# Mutations in a minibinder against a Streptomycetaceae helix-turn-helix protein

The target is a helix-turn-helix domain-containing protein from Streptomycetaceae.

Target sequence: MTTAIAPSARVLCTVEAAAELLSLGRSTVYELMAAGELPFVKVGRARRIRRTDVDAFAAQLPPQPV

Starting binder sequence: SRDAEILRGYVAKIERVRDSPPGEVMYVVDRALDPIEEAVARHPSPALLSLADRYDAMVDSYFAGMGASPETRKRLVETILSLLRQIVAVL

Predicted complex (target, then binder):
């Protein structure tokens, strides 16, 4: 049964990692989190963003008009 | 102590950004939680644990209030700064 779901199937990003993945400033990521636009969780005192939420945020961005 | 030196560095960082836009303030105050956690792990005392909990709660309040008035945000940042200075003082 080597096809069992791996314990690490879920990825949590630091704010620093999310900022790097999105090519945004860390302060901008905090503003998005506070506005409710980028969901996050707390693990103890640490704020983390699920990688799937990072990807979804990027995917939902509208293209800028030309 | 080494923990105190690192956290004094964060006191100085917060002093420099306290009038900056809220995302910049939030980044610095939230980042200080890492060395606070390390200090708590090395020197678990009731006073330090209580201060660390109060610091974390006030950072949560700042986060929830990032859309608040500049006056409200300033008051929250000054409280955070006061708590961090007290943490340094017990280390």
């Amino acid at each position: 049964m080597t096809t069992a779901i791996a314990p690490s199937a879920r990825v949590l990003c630091t704010v620093e990692a999310a900022a790097e993945l999105l090519s945004l400033g860390r302060s901008t990521v905090y503003e998005l989190m506070a506005a409710g636009e980028l969901p996050f969780v707390k693990v103890g005192r640490a704020r983390r963003i699920r990688r799937t939420d990072v990807d979804a945020f990027a995917a939902q961005l509208p293209p800028q008009p030309v | 102590s080494r923990d105190a030196e690192i956290l004094r560095g964060y006191v100085a960082k917060i002093e420099r950004v306290r009038d900056s836009p809220p995302g910049e303030v939030m980044y610095v105050v939230d980042r200080a939680l890492d060395p606070i956690e390390e200090a708590v792990a090395r020197h678990p005392s009731p006073a330090l644990l209580s201060l660390a909990d109060r610091y974390d709660a006030m950072v949560d309040s700042y986060f929830a209030g990032m859309g608040a008035s500049p006056e409200t945000r300033k008051r929250l940042v000054e409280t955070i700064l006061s708590l961090l200075r007290q943490i340094v003082a017990v280390l």

All structures and mutation effects described here are computed, not measured.

## M26L

According to the model, M26L likely diminishes binding, so the starting design remains the current lead. Met26, in the binder's second helix, rests against target Tyr30 and Arg47, whereas leucine reaches only Tyr30. New contacts form elsewhere, including a hydrogen bond from the binder's Gly23 backbone to target Glu31. Branched leucine may fit less comfortably than flexible methionine, though the contacts do not settle the cause.

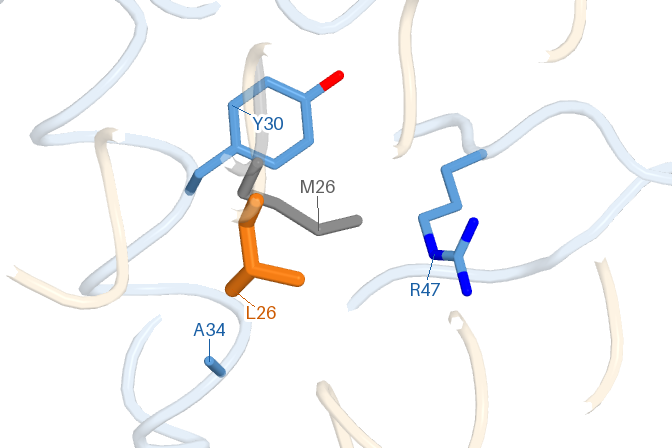
M26L near target Tyr30, Ala34 and Arg47, with the old side chain gray, the new one orange and target residues blue. In every panel, a dashed line is a polar contact in that particular model; some don't hold up in repeat predictions, and the text doesn't count them.

## E24K and D53A

With E24K and D53A, the complex is predicted to be less stable, and neither is kept. Binder position 24 only grazes target Ser27 with either charge. In the third helix, alanine gives up the salt bridge from Asp53 to target Arg45. That loss is the likelier cause, although the mutations are not tested separately.

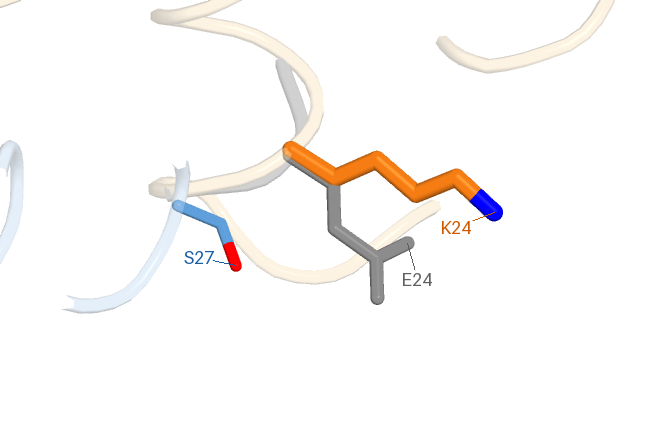
E24K beside target Ser27.

## F63V

F63V is harmful to predicted binding and is discarded. Phe63, in the binder's third helix, lies against target Met33, Ala34, Phe40 and Arg47, a largely nonpolar patch. Valine touches only Ala34 and may be too short to reach the target's Phe40.

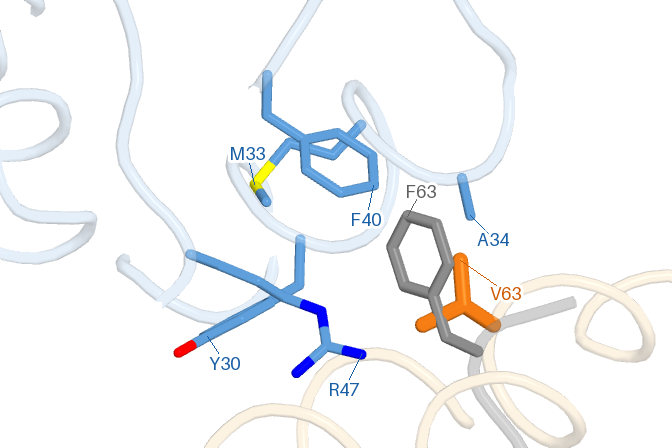
F63V among target Tyr30, Met33, Ala34, Phe40 and Arg47.

## D60Y

The D60Y mutation reduces predicted affinity, leaving the current lead unchanged. Asp60, in the binder's third helix, forms salt bridges with Lys42 and Arg47 on the target's strands. Tyrosine merely brushes Arg47, and binder Phe63 also loses contact with that arginine. This basic site appears to call for a negative charge.

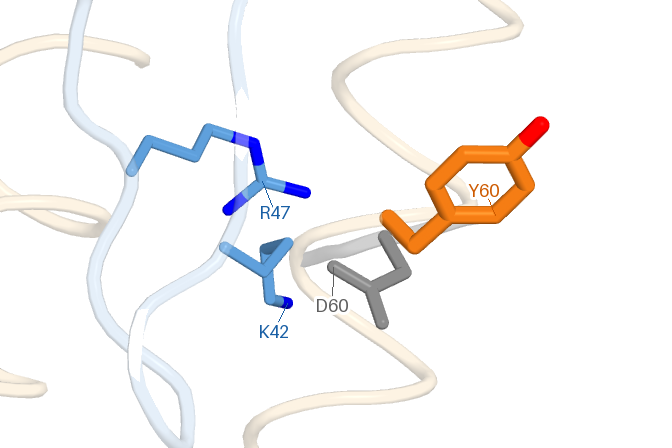
D60Y beside target Lys42 and Arg47.

## D60L

In the modelled complex, the D60L mutant binds far less favorably than the current lead and is set aside. The model cannot place it reliably, so its contacts are unknown. Like tyrosine, leucine lacks the carboxylate that pairs with target Lys42 and Arg47, which plausibly contributes.

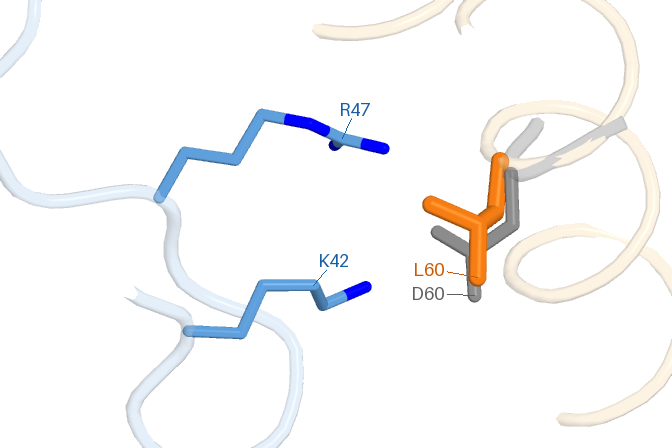
D60L with target Lys42 and Arg47.

## D30M and A52E

The model suggests that D30M with A52E greatly diminishes binding, and the pair is dropped. Asp30, in the binder's second helix, packs against and hydrogen-bonds to target Tyr30 while forming a salt bridge with Arg47. Methionine retains only the Tyr30 packing.

In the third helix, binder Glu52 gains a salt bridge to target Arg45, but the bridges from binder Glu37 to Arg45 and from binder Asp56 to target Lys42 disappear. The added acid may displace an existing partner, so either mutation could be responsible.

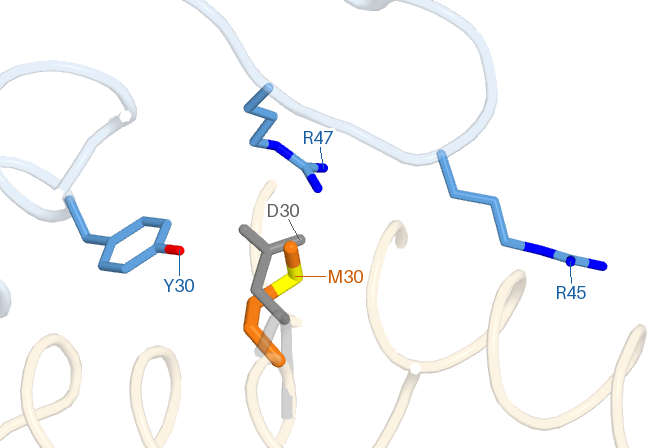
D30M with target Tyr30, Arg45 and Arg47.

## E24H, M26Y, Y27F and R31Y

Should the binder acquire E24H, M26Y, Y27F and R31Y, the complex is expected to be much less stable, so the current lead stands. No dependable arrangement emerges for this heavily altered second helix. Phenylalanine lacks the hydroxyl with which binder Tyr27 could hydrogen-bond to target Arg26, and tyrosine cannot reproduce the salt bridge from binder Arg31 to target Glu16. Added bulk at position 26 may also matter, but the effects cannot be separated.

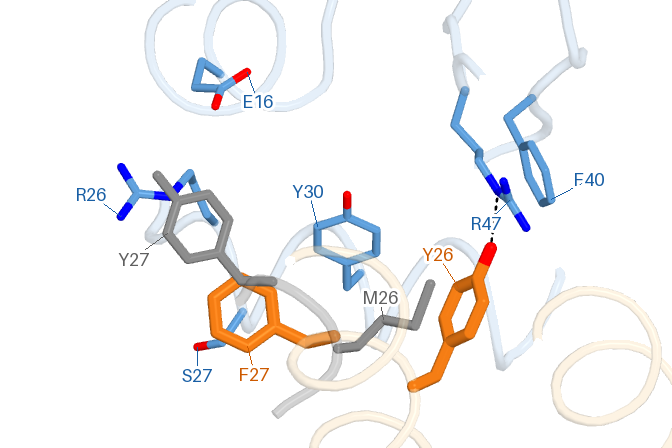
Y27F and M26Y with target Glu16, Arg26, Ser27, Tyr30, Phe40 and Arg47.

## D53I and V59Q

D53I and V59Q together are detrimental to predicted binding and are not retained. In the binder's third helix, Gln59 gains a hydrogen bond to target Arg47, which valine scarcely touches. However, Ile53 forfeits the salt bridge to target Arg45, and binder Asp56 loses its bridge to target Lys42. As in the D53A-containing mutant, lost charge pairing is a reasonable explanation.

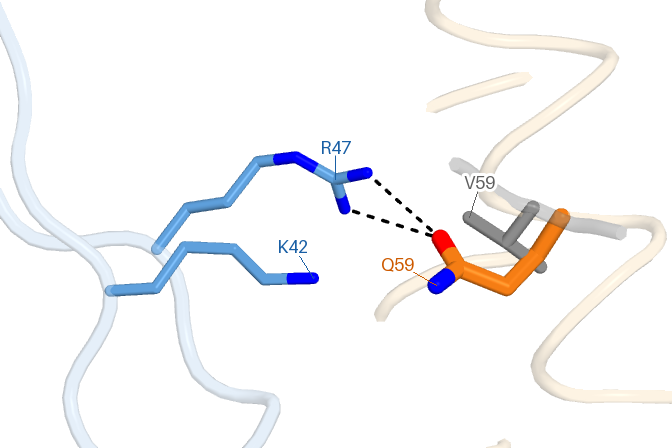
V59Q near target Lys42 and Arg47.

## E5R, D34E, E37N and L49E

The combination of E5R, D34E, E37N and L49E enhances predicted affinity and becomes the current lead. Position 5, in the binder's first helix, makes no lasting target contact before or after. In the second helix, the longer Glu34 reaches target Arg48 to form a salt bridge, while Asn37 exchanges glutamate's bridge to target Arg45 for a hydrogen bond.

Glu49, in the binder's third helix, supplies a new bridge to Arg45 where leucine had no stable contact. Redistributing acids around these arginines may help, but no single mutation can be credited.

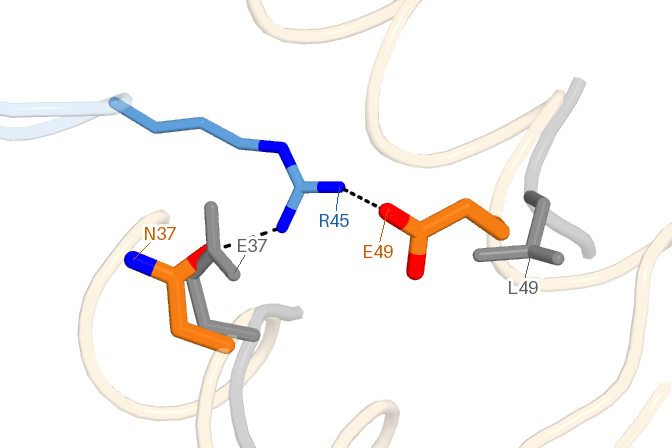
E37N and L49E around target Arg45.

## A52I and D56Y

The mutant carrying A52I and D56Y binds less favorably than the current lead in the model and is rejected. Binder position 52 stays at the fringe of target Arg45. Tyr56, in the same helix, still lies against Arg45 but loses aspartate's salt bridge to target Lys42. Binder Asn37 and Glu49 also disengage from Arg45, suggesting that the larger side chains disturb the surrounding polar network.

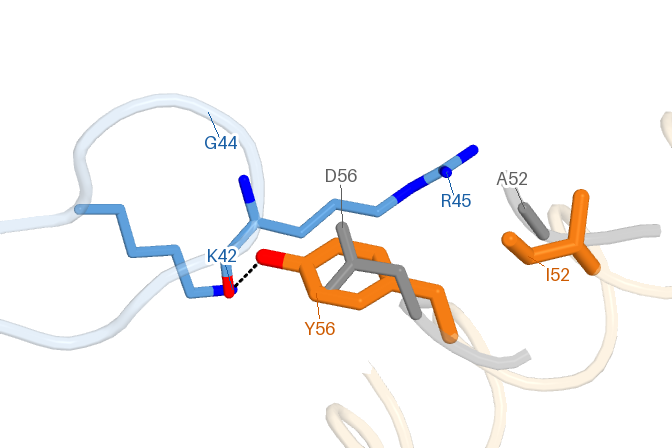
D56Y and A52I near target Lys42, Gly44 and Arg45.

## L33R and F63L

Judging from the model, L33R with F63L sharply diminishes binding, and the current lead is kept. Leu33, in the binder's second helix, packs against target Arg45. Arginine preserves this contact and adds a hydrogen bond to the Arg45 backbone, but brings positive charge close to target Arg47. Binder Leu63 loses target Met33 while retaining Ala34, Phe40 and Arg47. Charge repulsion is a plausible cause, though this pair alone cannot establish it.

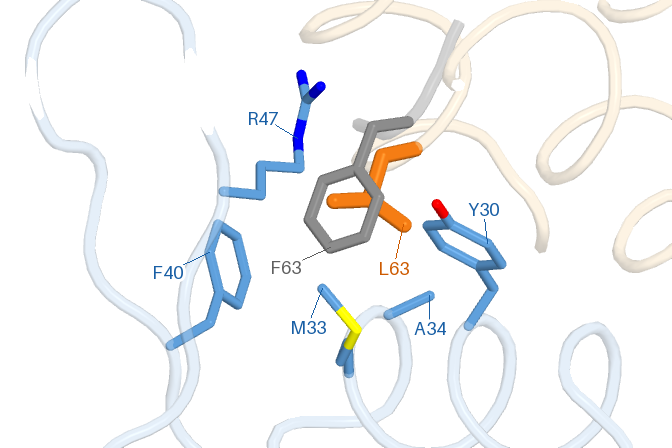
F63L with target Tyr30, Met33, Ala34, Phe40 and Arg47.

## G23Y and D30L

If the binder takes on G23Y and D30L, the complex is predicted to be less stable, so neither is carried forward. In the second helix, Tyr23 settles against target Glu31, and Leu30 against target Tyr30, Met33 and Arg47. Yet aspartate's hydrogen bond and salt bridge are gone, and binder Met26 loses its packing. As with D30M, nonpolar contact seems a poor substitute for these polar interactions, although the accompanying mutation may contribute.

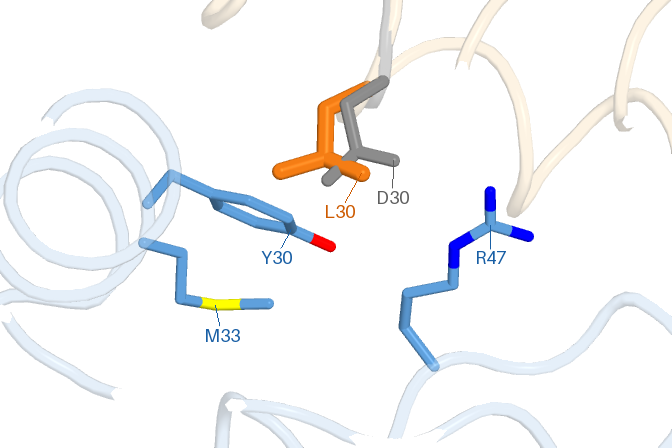
D30L near target Tyr30, Met33 and Arg47, with the old binder superimposed on the new pose.

## Y10E and M26A

Y10E and M26A together benefit predicted binding, and this mutant becomes the current lead. Position 10, in the binder's first helix, has no persistent target contact in either form. Ala26 keeps target Tyr30 but releases Arg47, which now forms a salt bridge and a backbone hydrogen bond with binder Asp56. Binder Ala52 also comes to rest on target Arg45.

Leucine at position 26 also gives up Arg47 but fares worse, so that release alone cannot explain the gain. The smaller alanine may let the helices seat better, though an indirect effect of Y10E remains possible.

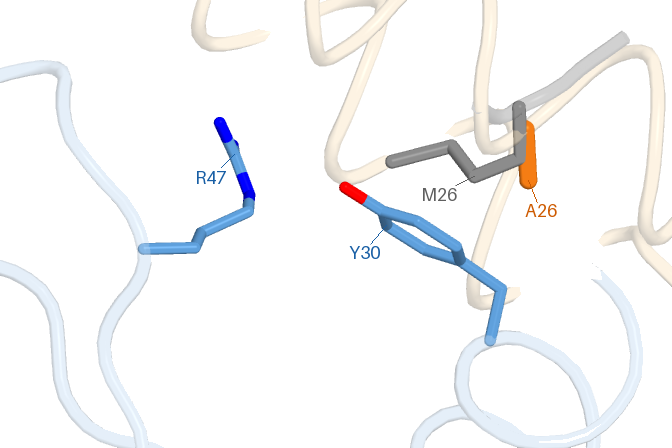
M26A beside target Tyr30 and Arg47.

## D53E and D60R

The D53E and D60R mutations greatly reduce predicted affinity and are discarded. Binder Glu53 keeps the negative charge but loses the salt bridge to target Arg45, hinting that side-chain length matters. Binder Arg60 replaces the bridges to target Lys42 and Arg47 with a like charge near Lys42. The resulting repulsion probably contributes, consistent with the other replacements of Asp60.

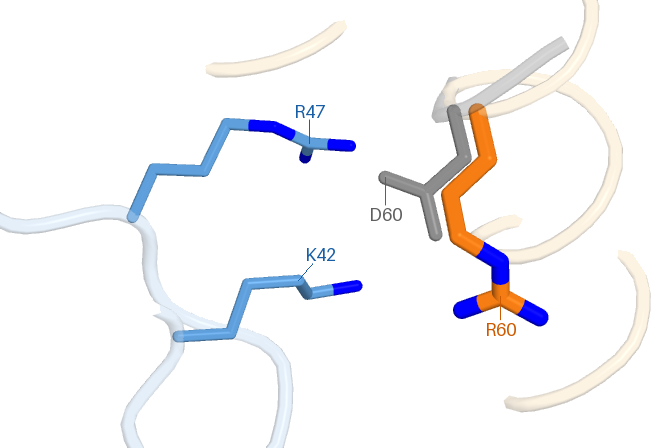
D60R near target Lys42 and Arg47.

## E49L and M66F

In the modelled complex, the mutant with E49L and M66F binds about as favorably as the current lead, which stays in place. Restoring binder Leu49 removes its salt bridge to target Arg45. Phe66, in a binder loop, touches target Glu31 and Ala34 just as methionine does. Both positions appear tolerant, unless their effects cancel.

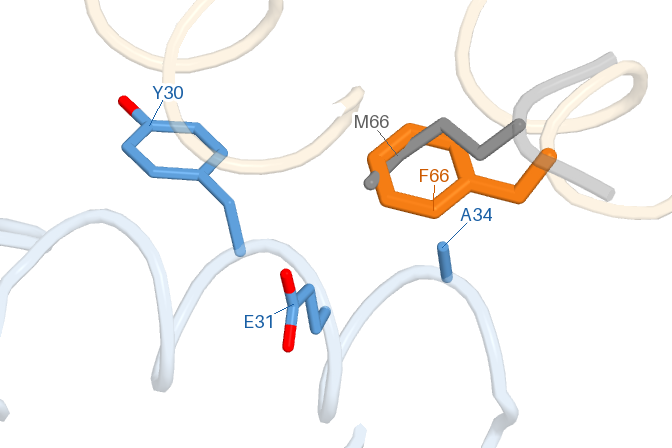
M66F with target Tyr30, Glu31 and Ala34.

## F63L

The model indicates that F63L likely enhances binding, and it is adopted into the current lead. Binder Phe63 here contacts target Tyr30, Met33, Phe40 and Arg47, whereas leucine retains only Phe40. The contacts therefore do not explain the gain, although leucine does reach the ring that valine misses. The result also points toward L33R as the cause of the earlier setback involving F63L, with the caveat that the backgrounds differ.

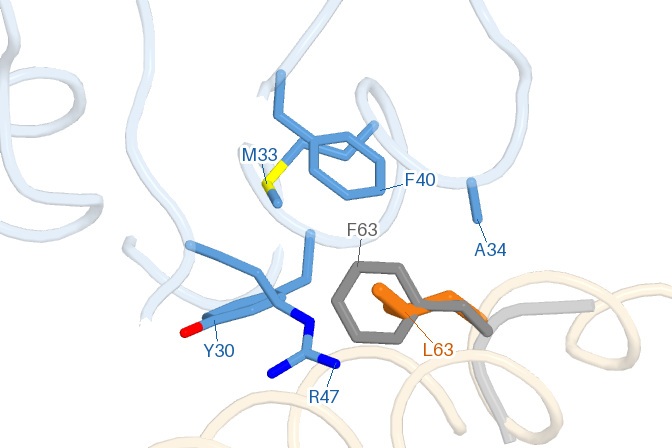
F63L against target Tyr30, Met33, Ala34, Phe40 and Arg47.

## The resulting design and the target's preferences

The best design carries E5R, Y10E, M26A, D34E, E37N, L49E and F63L. Its interface is confidently modelled, and its predicted binding is far better than that of the starting design.

Final binder sequence: SRDARILRGEVAKIERVRDSPPGEVAYVVDRALEPINEAVARHPSPALESLADRYDAMVDSYLAGMGASPETRKRLVETILSLLRQIVAVL

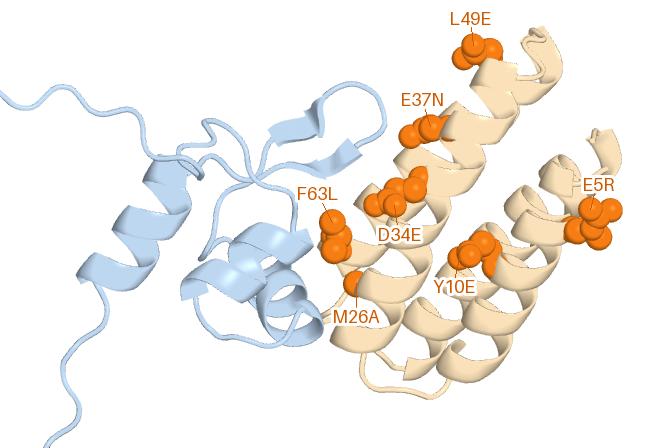
The whole final complex, with the target pale blue, the binder pale orange and side chains that differ from the start shown as orange spheres.

The predictions favor an acidic binder face opposite target Lys42, Arg45 and Arg47, built on aspartates at positions 30, 53, 56 and 60. Every mutant replacing one of these fares worse, although only position 60 is tested alone. Binder Asn37 and Glu49 add polar contacts to Arg45, with Glu49 apparently dispensable. Along the target's helices, binder Tyr27 engages Arg26 and Tyr30, and binder Arg31 pairs with Glu16.

Among nonpolar binder residues, the predictions favor a small alanine at 26 against target Tyr30, leucine at 33 against Arg45, and leucine at 63 against Phe40, with methionine or phenylalanine acceptable at 66. They argue against positive charge at 33 or 60, hydrophobic replacements for the central aspartates, leucine at 26 and valine at 63.